# Substitutions in a minibinder against a Deinococci NUDIX protein

Target, a NUDIX domain-containing protein from Deinococci: MTPADDRLGANEPPRGGAERVPGAGGVVFDRHGRVLVLHHQDGAWVFPKGHPEPGETLLEAALREVEEEAGVRATCPEPERSWTTSYRNPRGEEREITWFACLTDAEAPTLTEATFPDGAFLPPAEALRRLTHENDRALLSQVLAAAGEAGAVRDPQQPDGTTPVRESGEPYPEDDG

Starting design, a 63-residue minibinder: REYTYEELSLFLRLLRGEGFDLSKFSVEDWLLLFEAIDQWPNFKTKEEFIAYFERRREEAAAQ

The site centred on two helical stretches of the target, P124 to R129 and S141 to E149, both rich in alanine and leucine. The binder's second helix laid V27, W30, L31 and F34 across this surface, while L22, in the preceding loop, rested on target A145. From the first helix, L12 and R16 reached target A147 to E149, and Y5 met target F29 and L103. Binder E2 formed a salt bridge with target R34.

All structures and binding changes came from a computational model judging predicted interfaces, and none was measured. Each round made one substitution in the running best, initially the starting design.

## Round 1: V to Y at position 27

Variant V27Y, scored against the target, showed a large loss in predicted affinity. V27, in the second helix, had rested against target L128. With tyrosine there, the binder could not be placed reliably, so no new contacts could be read. The phenol ring may have been too large for a space that suited valine. V27 was kept.

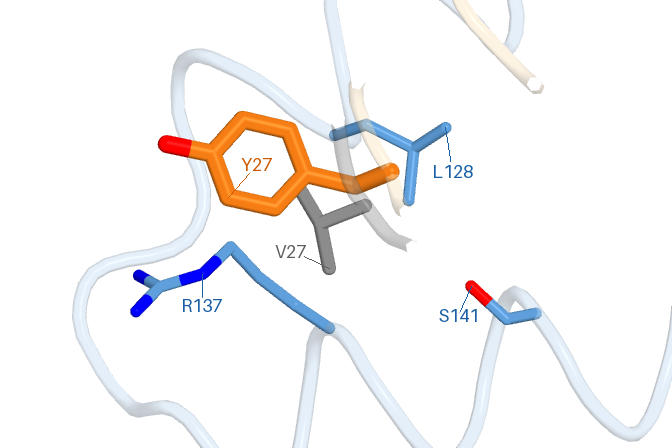
V to Y at position 27, with the old side chain in gray, the new one in orange, and target L128, R137 and S141 in blue. These views use one predicted model apiece and draw its polar contacts as dashes; some don't hold up in repeat predictions, and the text doesn't count them.

## Round 2: L to H at position 22

Against the target, the L22H form was predicted to perform far worse than the running best. Histidine still touched target A145 from the loop, but the binder shifted, breaking the E2 salt bridge to target R34 and parting L31 from target L128. A flat, polar ring probably sat less well than leucine on the alanine's methyl group, with effects across the interface. Leucine stayed.

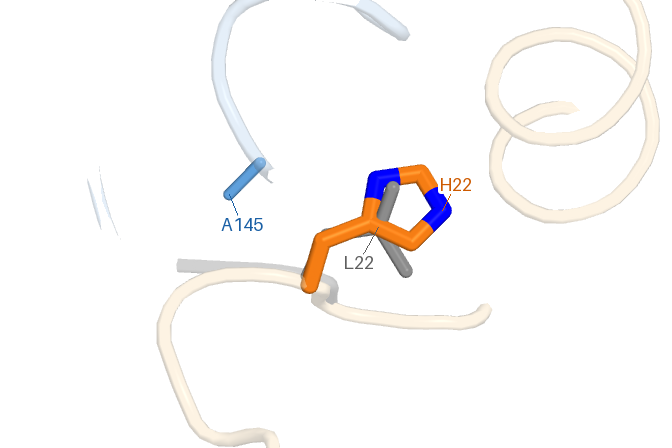
L to H at position 22, beside target A145.

## Round 3: F to W at position 34

Modelled affinity for the target after F34W was sharply reduced. F34, in the second helix, had bridged the two helical stretches by touching target P124, A125 and L144. The variant gave no trustworthy bound arrangement. Being aromatic was apparently not enough, and the larger indole may not have fitted where the phenyl ring did. The substitution was dropped.

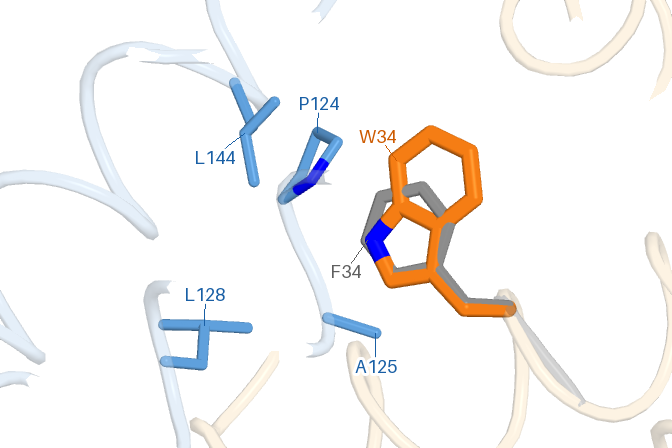
F to W at position 34, with the variant laid onto the earlier pose near target P124, A125, L128 and L144.

## Round 4: R to N at position 16

For the R16N variant, computed binding affinity held roughly steady. R16, in the first helix, had lain against target G148 and E149, whereas asparagine made a hydrogen bond to the G148 backbone. Elsewhere, binder R13 gained contact with target A150, and V27 lost target L128. The gains and losses seemed to cancel, and the starting design remained the running best.

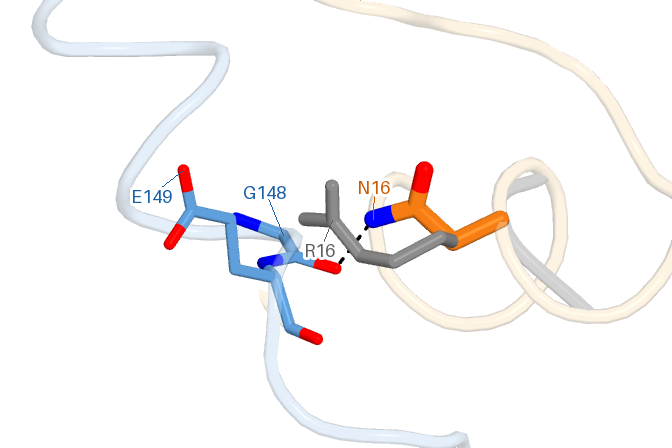
R to N at position 16, with the old binder laid onto the new pose beside target G148 and E149.

## Round 5: L to F at position 8

Variant L8F registered a gain in predicted affinity. L8, in the first helix, had only grazed target L144. Phenylalanine packed against both L144 and A147, suggesting that its longer, broader side chain covered nonpolar surface that leucine could scarcely reach. F8 was carried forward in the new running best.

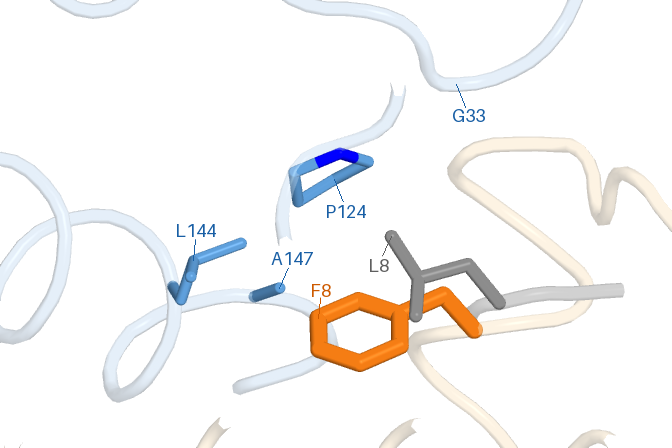
L to F at position 8, among target G33, P124, L144 and A147.

## Round 6: L to Q at position 22

Against the target, the L22Q form performed worse than the running best in the prediction. Glutamine preserved the loop's contact with target A145, while binder R16 traded a hydrogen bond to the backbone of target A147 for one to G148. As with histidine, a polar group was probably a poorer partner for alanine than leucine's hydrocarbon tip. L22 was retained.

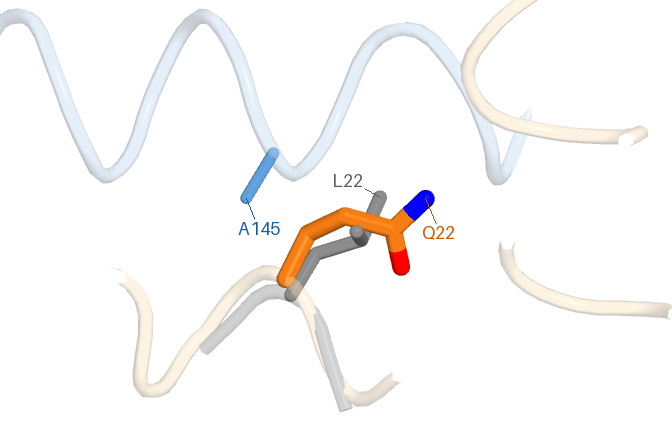
L to Q at position 22, with the old binder laid onto the new pose next to target A145.

## Round 7: R to A at position 16

Predicted affinity after R16A was greatly reduced. In the running best, R16 had hydrogen-bonded to the backbone of target A145 and A147 and formed a salt bridge with E149. Alanine only brushed target G148. The binder moved, and its Y5 and F8 both left target A147, although Y5 gained a backbone hydrogen bond with target R31 and R13 reached target A150.

Since asparagine had been tolerated earlier, the loss of side-chain hydrogen bonding was a likelier cause than the loss of charge alone. Arginine stayed.

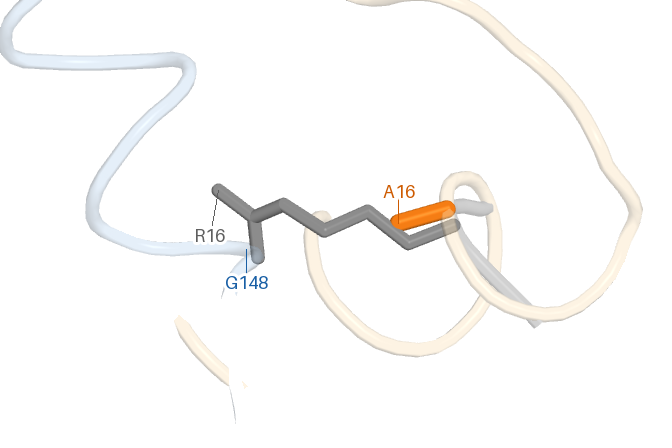
R to A at position 16, with the old binder laid onto the new pose near target G148.

## Round 8: F to V at position 34

For the F34V variant, modelled affinity declined steeply, and no dependable complex emerged. Valine was probably too short to span target P124, A125 and L144 as the ring had, and its branching near the backbone is less favorable in a helix. With both a larger and a smaller hydrophobic residue faring badly, the position appeared to depend on shape. F34 was kept.

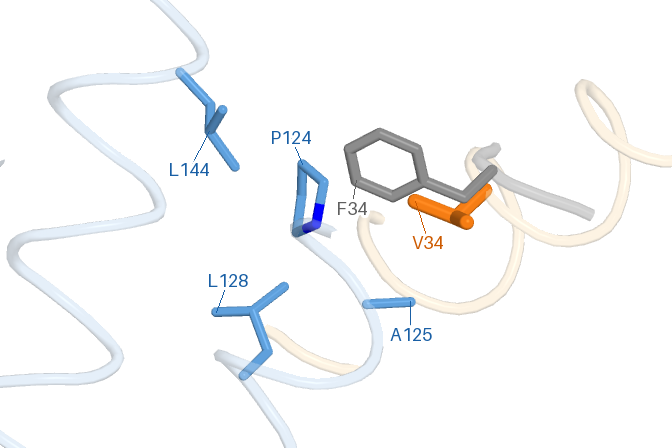
V in place of F at position 34, facing target P124, A125, L128 and L144.

## Round 9: L to Q at position 31

Variant L31Q, scored against the target, showed a large loss in computed affinity. From the second helix, L31 had nestled among target A125, L128 and R129. The variant's placement was too uncertain to interpret. Glutamine is similar in size, so a plausible cost was burying a polar amide against a mostly nonpolar surface. The running best did not change.

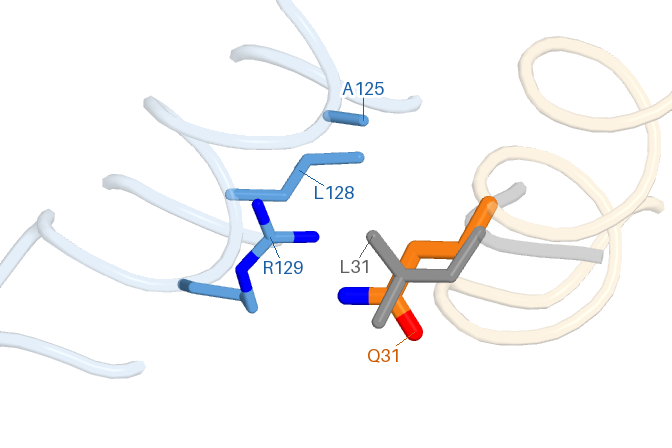
L to Q at position 31, against target A125, L128 and R129.

## Round 10: S to V at position 9

Against the target, the S9V form was predicted to perform better than the running best. S9, in the first helix, had skimmed target A147 and G148, whereas valine settled onto A147. The binder shifted so that Y5 and F8 left A147, and Y5 gained contact with target G33 and a backbone-to-backbone hydrogen bond with target R31. A small nonpolar side chain probably suited the alanine better than a hydroxyl, though the repositioning may also have helped. V9 was carried forward with F8.

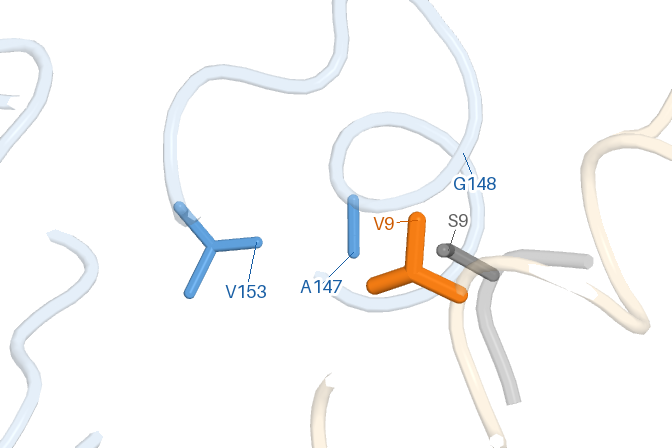
S to V at position 9, near target A147, G148 and V153.

## Round 11: L to I at position 22

Expected affinity for the target after L22I was reduced. Isoleucine still met target A145, but the pose changed, and binder Y5 moved off target G33 and back onto A147. Because the two residues are hydrophobic isomers, the result suggested that branching mattered in this loop as well as polarity. Leucine again stayed.

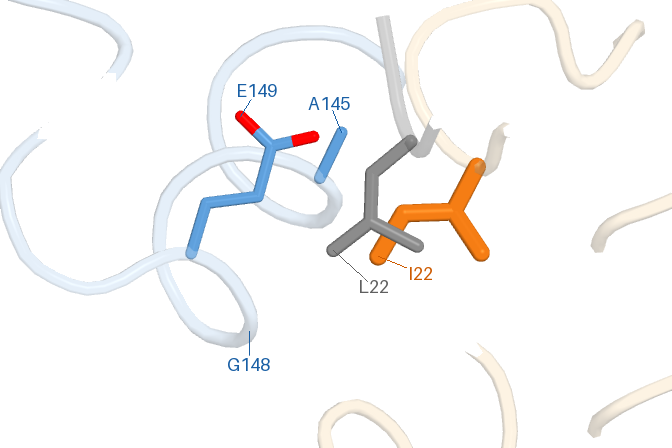
L to I at position 22, with target A145, G148 and E149.

## Round 12: V to W at position 9

For the V9W variant, predicted affinity declined sharply. Tryptophan covered target G148 as well as A147, and in the shifted pose binder L10 reached target P156, while Y5 lost target G33. The added contacts did not explain the loss. The bulky indole may have kept the first helix from seating closely on these small target residues. V9 was retained.

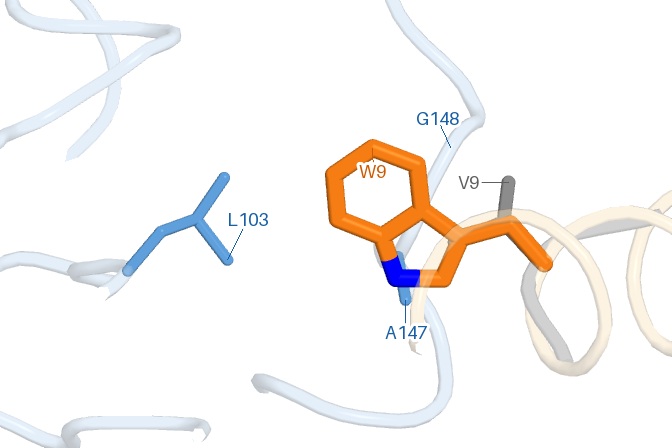
V to W at position 9, with the old binder laid onto the new pose by target L103, A147 and G148.

## Round 13: Y to F at position 3

Variant Y3F showed a large loss in modelled affinity. Y3, in the binder's opening loop, had made only glancing contact with target H32, and phenylalanine was similarly loose against R31, H32 and G33. Removing the hydroxyl shifted the pose, but the contacts did not account for so large an effect. Y3 was kept.

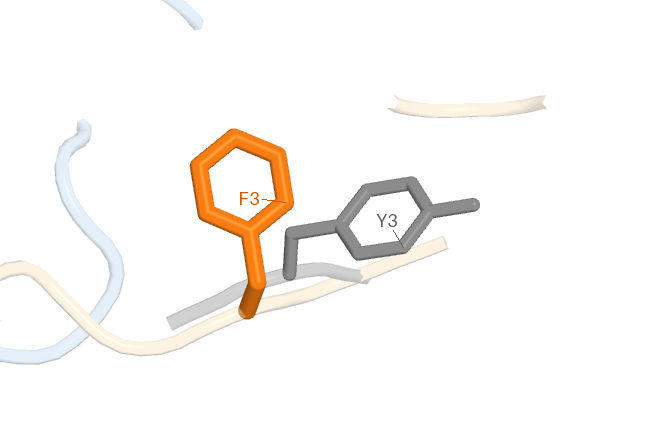
Y to F at position 3, with no target residue close enough to be drawn.

## Round 14: L to F at position 12

Against the target, the L12F form was computed to perform better than the running best. By this stage L12, in the first helix, had only a faint hold on target L144 and A147. Phenylalanine lay against L144 and G148, plausibly because a flat ring can approach closely where glycine leaves the backbone exposed.

The binder also moved. Its L10 and F11 met target P156, and R13 hydrogen-bonded to the backbone of target A150, while F8 left target L144 and R16 lost its bond to target A145. F12 joined F8 and V9 in the running best.

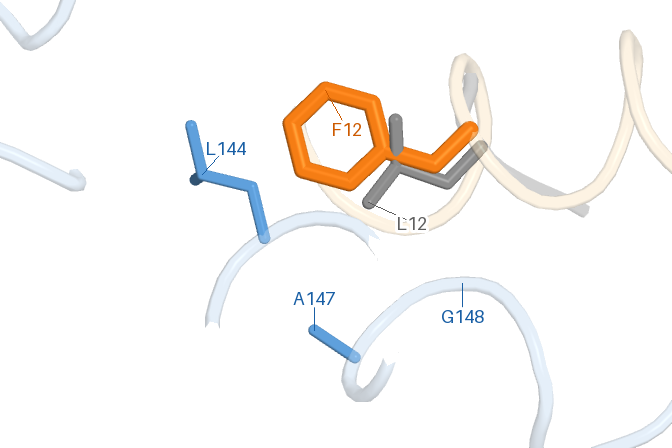
L to F at position 12, with the old binder laid onto the new pose against target L144, A147 and G148.

## Round 15: Y to D at position 5

Predicted affinity after Y5D was reduced. Y5, in the first helix, had packed against target F29, G33 and L103. Aspartate kept the backbone hydrogen bond with target R31 and leaned on that residue, but gave up the ring's contacts. As the pose shifted, binder L10 and F11 left target P156, while V9 gained target G148 and F12 gained A147. A short, charged side chain was probably poor cover for the hydrophobic patch. Tyrosine stayed.

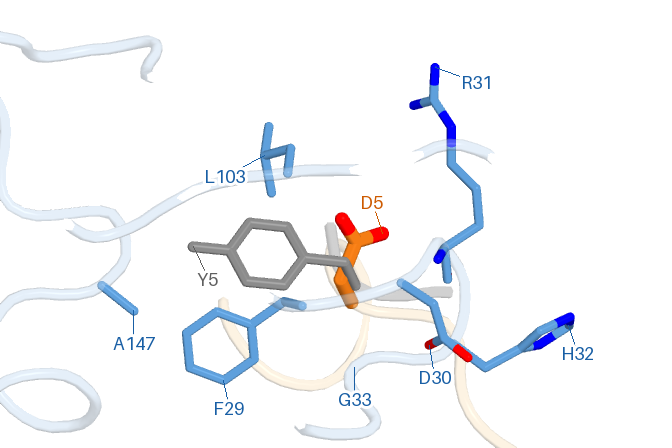
Y to D at position 5, among target F29 to G33, L103 and A147.

## Round 16: W to V at position 40

For the W40V variant, computed affinity held about steady. W40, in the second helix, had touched P156, Q158 and P159 in the target's tail and hydrogen-bonded to the Q157 backbone. Valine made no lasting contact, and binder L10 and F11 also left P156. In the shifted pose, V9 gained target G148, F12 gained A147, and R16 regained its bond to the A145 backbone.

Either these gains compensated or the tail contributed little. The same secondary changes had accompanied Y5D, which pointed to the missing ring as the cause of that loss. W40 was kept.

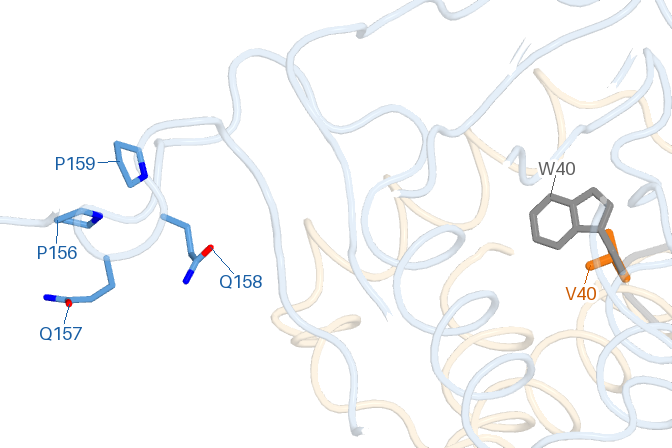
W to V at position 40, alongside target P156, Q157, Q158 and P159.

## Round 17: R to N at position 16

Variant R16N, now scored with F8, V9 and F12 present, showed essentially no change in predicted affinity. Arginine had lain against target E149 and hydrogen-bonded to the backbone from G148 through G151. Asparagine bonded only to G148, while binder R13 lost target G151 and L22 lost G148. A short hydrogen-bonding side chain again seemed sufficient, in contrast to alanine. The running best kept R16.

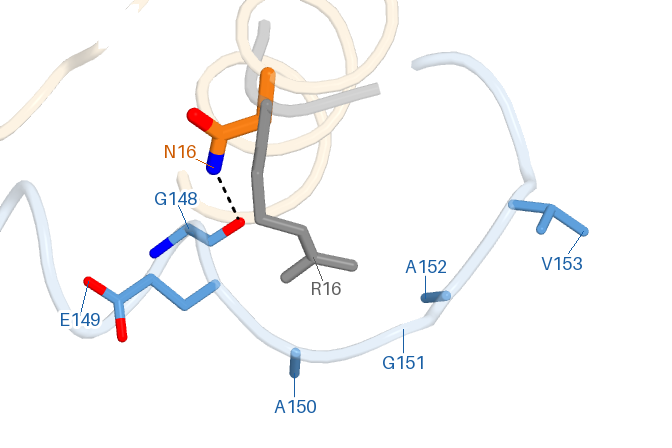
R to N at position 16, beside target G148 to V153.

## The final design

The overall best carried L to F at position 8, S to V at position 9 and L to F at position 12, all in the first helix. It was predicted to bind far better than the starting design, and its interface was modelled with confidence.

Final sequence: REYTYEEFVLFFRLLRGEGFDLSKFSVEDWLLLFEAIDQWPNFKTKEEFIAYFERRREEAAAQ

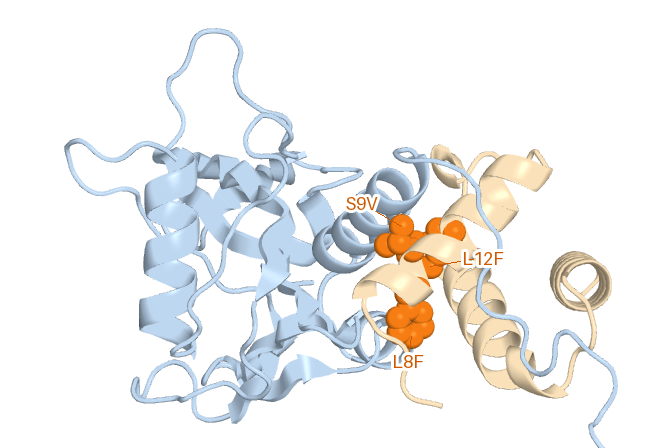
The whole final complex, with the target in pale blue, the binder in pale orange, and the side chains that differ from the start as orange spheres.

## What the target wanted from a binder

The predictions favored closely fitted hydrophobic side chains over the target's two helical stretches. In the binder's second helix, that meant a compact valine at 27, a leucine at 31 and a phenyl ring at 34, alongside W30, which was never varied. In the loop, leucine at 22 suited target A145 better than histidine, glutamine or isoleucine.

Along the first helix, they favored moderate increases in nonpolar bulk: phenylalanine at 8, which ended up on target G33, valine at 9 on A147, and phenylalanine at 12 on L144 and G148. Position 5 preferred tyrosine to aspartate over target F29 and L103. Position 16 appeared to need a side chain able to hydrogen-bond to the target backbone around G148, with arginine and asparagine serving about equally.

The predictions argued against polar replacements on the hydrophobic face, oversized rings at 9, 27 or 34, and trimming to alanine at 16 or valine at 34. They also favored keeping Y3, although it scarcely met the target, whereas W40 was replaceable despite its broad contact with the target's tail.